Biochemist: Which surface of the colanic acid biosynthesis acetyltransferase WcaF, from Bacteroidaceae, does this 92-residue minibinder cover? Here are the sequences.

Target: MKVDLKQGAKIHYHSKGMMVKRILWMIVKITLFRFSFRTWFGYRCFLLRLFGAKIGKGVRIYSNTDIVFPWNLEIGDHTIIAGDTLIYTWGYIKIGSDVNISHKVQICAASHDYTDPLFRVIFNPVVIEDQVWICTQAFVGPGVVVKEGALLGACCVLMKDAEAWTIYAGNPARKVNERILVKKSKI

Starting binder: MIKKILKEIVKEMKKFMKKGLIKELEKELDFIDMDEEELKEILEEMKELFANTDPDDEESVKKTFEKVMKGDISENPAKFKFFSKILKALED

Modelled complex:
Amino acid sequence: MKVDLKQGAKIHYHSKGMMVKRILWMIVKITLFRFSFRTWFGYRCFLLRLFGAKIGKGVRIYSNTDIVFPWNLEIGDHTIIAGDTLIYTWGYIKIGSDVNISHKVQICAASHDYTDPLFRVIFNPVVIEDQVWICTQAFVGPGVVVKEGALLGACCVLMKDAEAWTIYAGNPARKVNERILVKKSKI
Amino acid sequence: MIKKILKEIVKEMKKFMKKGLIKELEKELDFIDMDEEELKEILEEMKELFANTDPDDEESVKKTFEKVMKGDISENPAKFKFFSKILKALED
């Protein structure tokens, strides 16, 4: 028995009507969204809301962010999603308020069944709670909850839940410290 | 505004369908559940839908998006609620 990716591609996870909506979004994403001016954060958020995303106030999403299905996305107030990021919303992704998602981060709410010759998709939602900071090139795997205030270090690979106000690093990700905010002068 | 953005979406769709850019879409899209023949069938249906849509006629644009978004109802009725609010904004 061998893997058959051609036959696997014929398995449908969405109705034909949903596939039309997916194609419509993809065209909008590679045109209007991608070529919007850098500072047009409100415009990009409006496009995402038009396609079903729940997006709070003051959200900043870069034009080269790859949001696969906006109708499976929720983002709280003031959150920033930097460029070259992948928001893989085959499963639902909920991102809280005051979250910082740095460049080239990947958040994946789906994977494939590695025992399946048809390579079927497995959908597992991801939750990023308030105050989280996900550093450059970090990966968040399917089904993971990143609890409030957690910090995922650069290139971190997180495949299990992260504790609140805790710093994780490495692959696989491991707790390396507590995250403690300190009031500092802004002179 | 909503009306201007929907008009621009229709214009981009008509441009893509007129050029027959199936291979360009294949390069840019992640179609893990759709083979090339299925993609072509869907694009042909979209081509007919948008060919009959006048981007300068707000009612024509509204009807096209109603048809596209109604295909989503049977799978997730809650998502249709968001779309219905957008359509109501067009009536004003």

Structural biologist: It covers a largely hydrophobic helical face, including the target's V20, I23, L24, I27, F46 and L50, bordered by polar residues such as H12, K16 and R22. Every structure and binding outcome we discuss is computed, not measured. Each candidate is compared with the parent, the best design so far.

Biochemist: What does the replacement F31N do, in the loop after the binder's second helix?

Structural biologist: It is predicted to weaken binding, so the parent stays. F31 only grazes the target's R22, yet with asparagine the binder cannot be placed reliably. The ring may help shape the loop, but that faint contact does not explain the result.

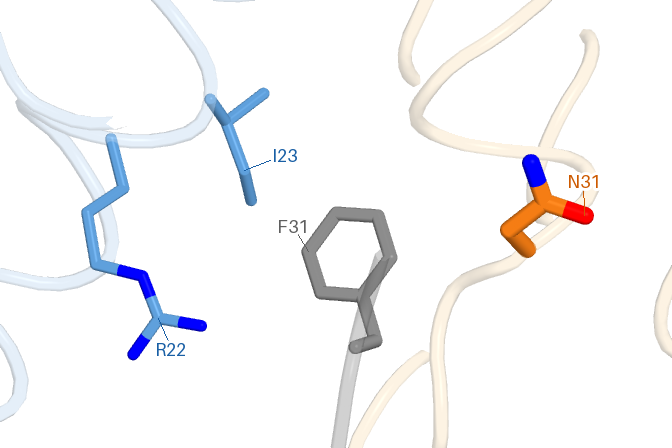
F31N is overlaid on the parent's pose near target R22 and I23, with the old side chain gray, the new one orange and target residues blue. Only one of the repeated predictions is pictured each time, with dashes for its possible hydrogen bonds; the text counts only contacts that most of the models share.

Biochemist: And E8M/T53V, in the first helix and a loop?

Structural biologist: Predicted affinity rises, and this becomes the parent. E8 hardly reaches the target's L32, whereas M8 rests against it, as suits a flexible nonpolar chain. Position 53 has no lasting target contact either way. Elsewhere, binder D30 gains a hydrogen bond to target W90, while binder K79 leaves target W71. M8 is the plausible contributor, but the replacements are not tested separately.

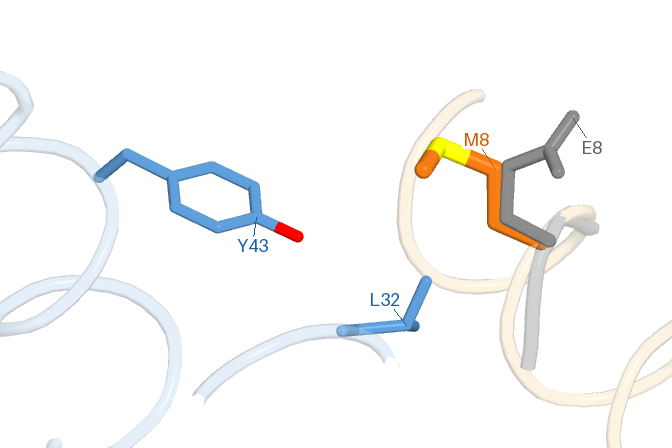
E8M is shown with target L32 and Y43.

Biochemist: How does E28I fare in the second helix?

Structural biologist: It is disfavored by the calculation. The glutamate lies against the target's M26 and I30, while isoleucine keeps only I30. Reach may matter more here than hydrophobicity, so E28 stays.

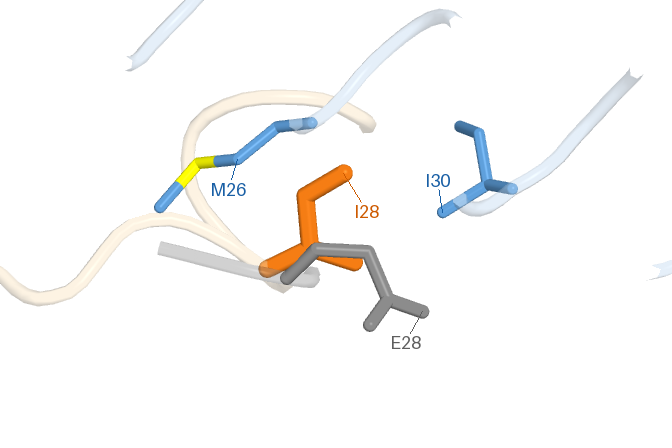
E28I is shown with target M26 and I30.

Biochemist: What about I2L, at the start of the first helix?

Structural biologist: Predicted binding is improved, and L2 is carried forward. Isoleucine touches the target's F46 and L50; leucine keeps just F46, which the binder's M1 now meets too. Leucine generally suits helices better and may settle this end, though the contacts alone give no clear reason.

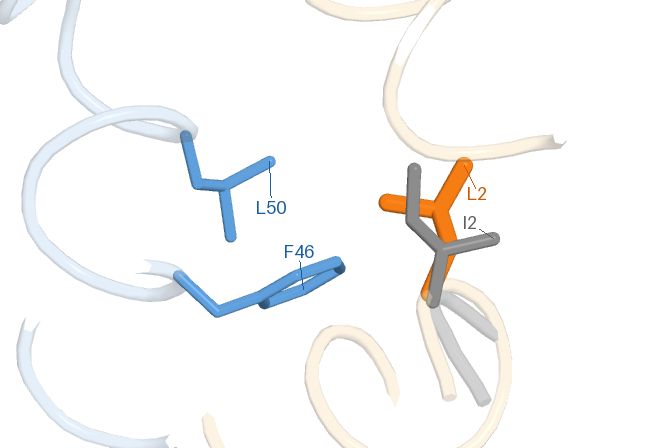
I2L is shown with target F46 and L50.

Biochemist: Further along that helix, what happens with F16L?

Structural biologist: Predicted affinity falls. The phenylalanine spans the target's I27, I30 and T31, but leucine reaches only I27. This patch seems to need the breadth of the ring, which the parent keeps.

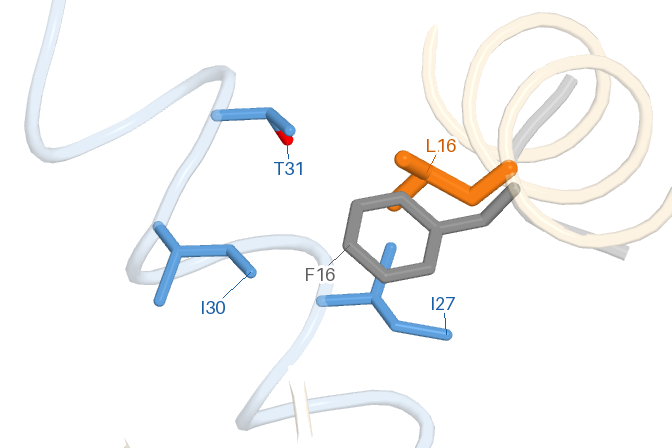
F16L is shown with target I27, I30 and T31.

Biochemist: And V68Y in the fourth helix?

Structural biologist: The calculation strongly disfavors it. V68 nestles among the target's V20, K21 and L24, and with tyrosine no dependable binding arrangement emerges. I infer that the large ring and its hydroxyl do not fit there.

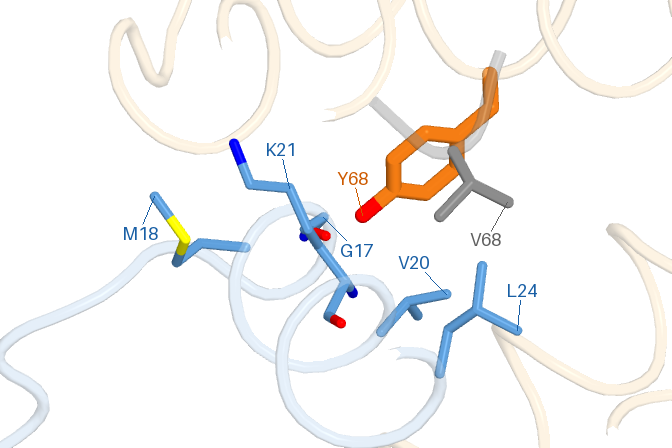
V68Y is overlaid on the parent's pose beside target G17, M18, V20, K21 and L24.

Biochemist: What about V68L together with the loop replacement D33P?

Structural biologist: Predicted binding is reduced, and neither is kept. L68 preserves the valine's contacts. D33, however, lies against the target's Y13 and forms a salt bridge with its R22, while proline merely brushes its A9. The binder's D30 and I32 also lose target Y88 and W90, respectively. Removing the charge and stiffening the loop probably hurts, although leucine could share the blame.

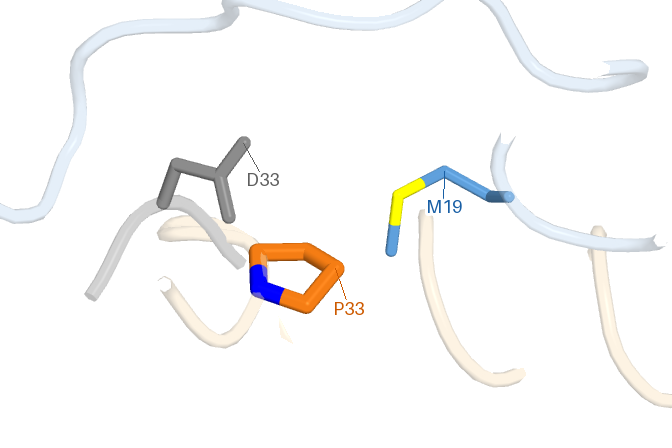
D33P is shown near target M19, with the parent overlaid on the new pose.

Biochemist: Back in the first helix, how does I9L do?

Structural biologist: It is predicted to weaken binding, so I9 remains. Leucine keeps the isoleucine's contacts with the target's V28 and F51 and adds L24, while binder E28 loses target M26. The different branching may shift the fit, but the contacts do not settle why.

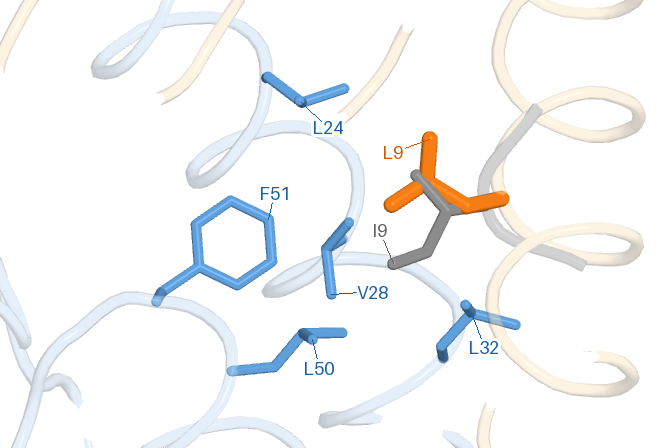
I9L is shown with target L24, V28, L32, L50 and F51.

Biochemist: And L29E/I42V, in a loop and the third helix?

Structural biologist: Predicted binding is essentially unchanged, and the parent stands. E29 gives up the leucine's contact with target M26. V42 keeps the target's M19 and V20, trading K16 for I23. Binder D30 loses its hydrogen bond to target Y88 but forms a salt bridge with target K29, so gains and losses may cancel.

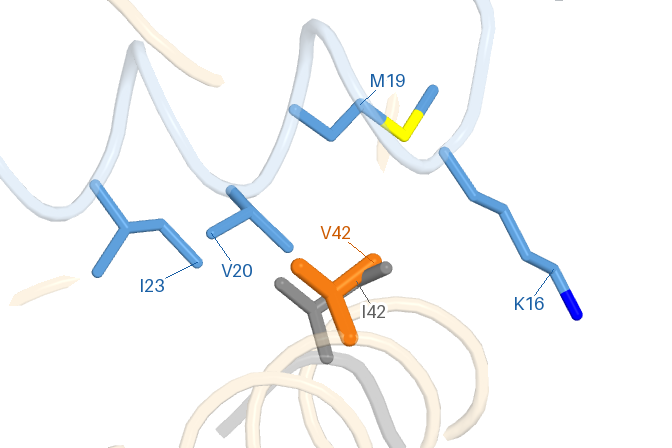
I42V is shown with target K16, M19, V20 and I23.

Biochemist: What does E45M do in the third helix?

Structural biologist: The calculation favors it, making it the new parent. In the previous parent, E45 only skims the target's K16. Methionine lies along both K16 and V20, and binder E41 now meets K16 too. A lysine has a long hydrocarbon stem, so a nonpolar neighbor can plausibly cover it while leaving the charged tip free.

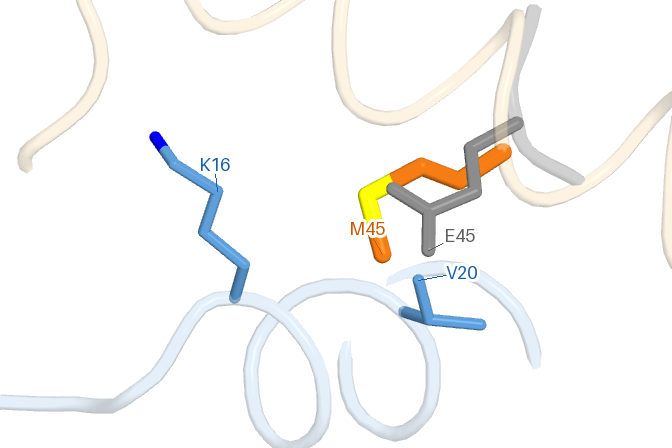
E45M is shown with target K16 and V20.

Biochemist: What about E12L in the first helix?

Structural biologist: Predicted affinity hardly moves, so E12 stays. Glutamate touches the target's T31 and L32, and leucine touches I27 and T31, while binder F16 loses target I30. The added hydrophobicity seems to rearrange contacts without improving the fit.

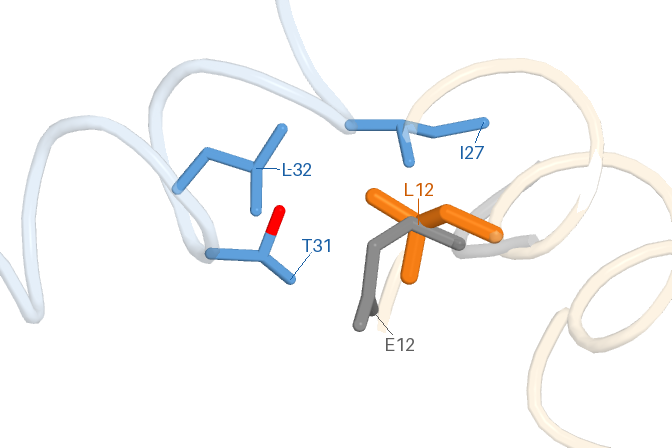
E12L is shown with target I27, T31 and L32.

Biochemist: And I42V by itself?

Structural biologist: Again, predicted binding is about the same, and I42 is retained. The shorter valine loses the target's K16 but holds M19, V20 and I23. The extra carbon of isoleucine appears dispensable.

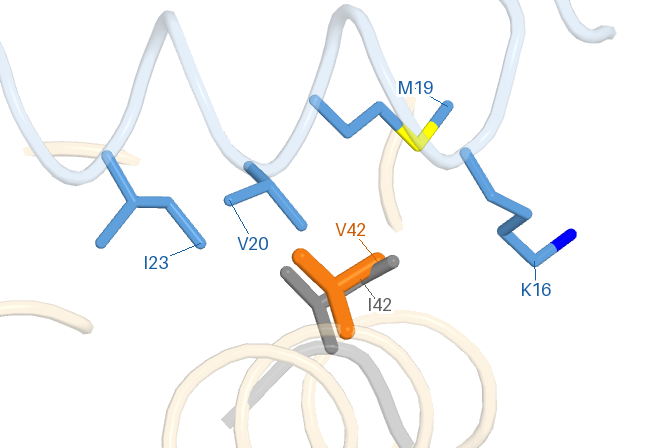
I42V is shown beside target K16, M19, V20 and I23.

Biochemist: How does the first helix take I5V/E12L?

Structural biologist: The calculation shows no clear preference, so the parent is kept. V5 still touches the target's F46 but no longer its Y43, and L12 repeats its earlier exchange of contacts. Since E12L alone is neutral, the smaller residue at position 5 seems tolerated.

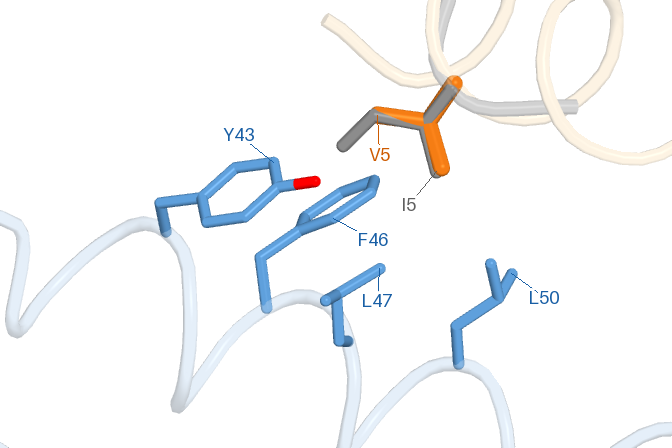
I5V is shown with target Y43, F46, L47 and L50.

Biochemist: What about F65Y/I73V/L90V, in the fourth helix, a loop and the sixth helix?

Structural biologist: Predicted affinity falls, and none is adopted. F65 sits against the target's L24, L50 and F51. Tyrosine keeps L50 and hydrogen-bonds to its backbone, but loses the others. V73 gains target V20, while V90 loses the leucine's contact with target K94. A hydroxyl may suit the greasy site around position 65 poorly, though the other replacements could contribute.

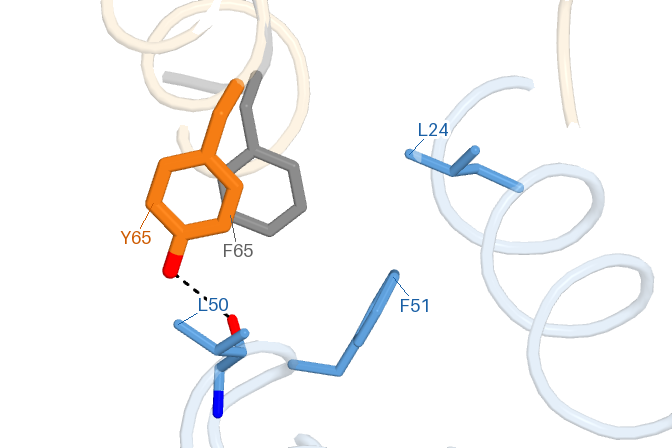
F65Y is shown with target L24, L50 and F51.

Biochemist: And E41K/F83Y/I86P, in the third helix, a loop and the sixth helix?

Structural biologist: Predicted binding is roughly unchanged, leaving the parent in place. K41 loses the glutamate's salt bridge to target K16, as expected for like charges. P86 loses the isoleucine's contacts with target Y92 and P125, and position 83 has no persistent partner either way. Those contacts may matter little, or be offset as binder I32 gains target H112 and binder E38 gains target M19.

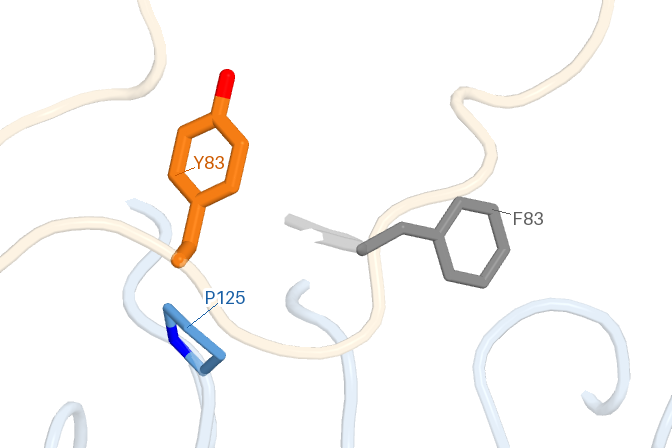
F83Y is shown near target P125, with the parent overlaid on the new pose.

Biochemist: How does K85Q fare in the sixth helix?

Structural biologist: It makes no real difference to predicted affinity and is not kept. K85 hydrogen-bonds to the target's N124 and touches P125, while glutamine holds neither. This edge of the interface apparently contributes little.

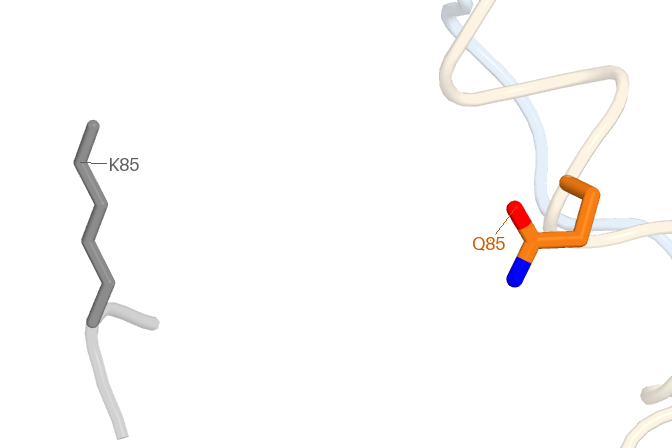
K85Q is shown with the parent overlaid on the new pose and no target residue close enough to draw.

Biochemist: What about M17V/E26L/V61M, in the first, second and fourth helices?

Structural biologist: That candidate is predicted to strengthen binding and becomes the parent. None of these positions consistently touches the target, before or after. Elsewhere, binder D33 gains target H12 and binder L6 loses target L50. The binder's own packing may improve, but the contacts do not explain the gain, and no single replacement can be credited.

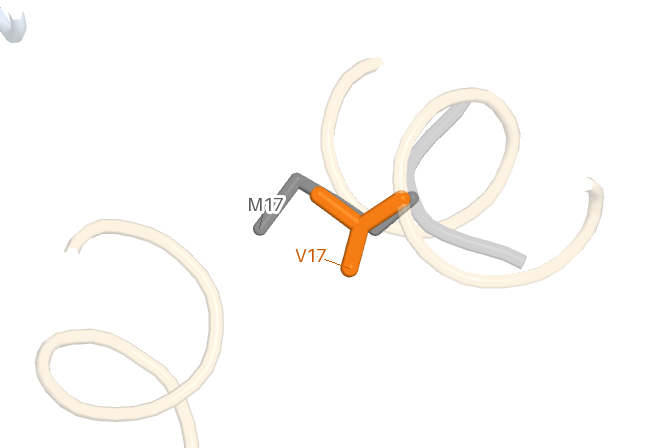
M17V is shown with no target residue close enough to draw.

Biochemist: And I22A/F82K, in the second helix and a loop?

Structural biologist: Predicted binding stays level, so the parent stands. Neither position has a stable target contact with either side chain, which may explain the tolerance, although binder L25 loses target M26.

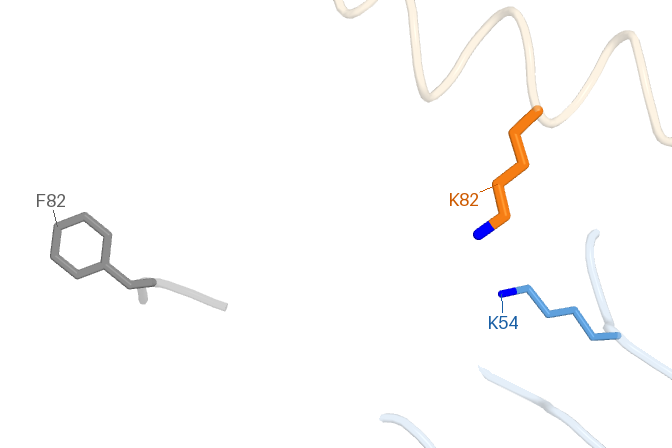
F82K is shown near target K54, with the parent overlaid on the new pose.

Biochemist: Which design comes out best overall?

Structural biologist: The one carrying I2L/E8M/M17V/E26L/E45M/T53V/V61M. Its predicted binding is greatly improved over the start, and its interface is modelled with confidence.

Final binder: MLKKILKMIVKEMKKFVKKGLIKELLKELDFIDMDEEELKEILEMMKELFANVDPDDEESMKKTFEKVMKGDISENPAKFKFFSKILKALED

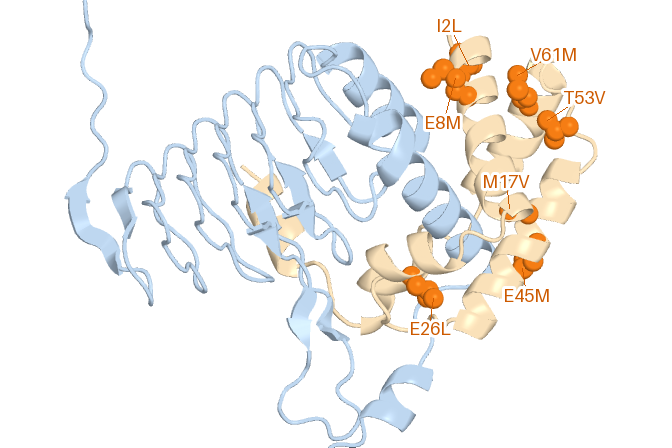
The final complex shows the target in pale blue, the binder in pale orange and side chains that differ from the start as orange spheres.

Biochemist: So what does this target want from a binder?

Structural biologist: The predictions favor nonpolar side chains shaped to its helical face. The binder's first helix supplies L2 against target F46, I9 against target V28 and F51, and the broad F16 ring across target I27, I30 and T31. Binder I42 and M46 cover target V20 and I23, with valine tolerated at 42. The compact V68 and aromatic F65 flank target L24. Methionine is favored at 45, beside target K16 and V20, and probably at 8, beside target L32.

At the polar border, the best model pairs binder D33 with target R22, binder D30 with target Y88 and W90, and binder E38 with target H12. The predictions also favor keeping the binder's F31 and long E28. They argue most strongly against tyrosine at 68, and also against leucine at 9 or 16. Proline at 33 and tyrosine at 65 are suspect, though each is seen only in combination. Added hydrophobicity is not enough, as positions 12 and 28 show: the side chain's length and shape seemingly have to match the target beneath it.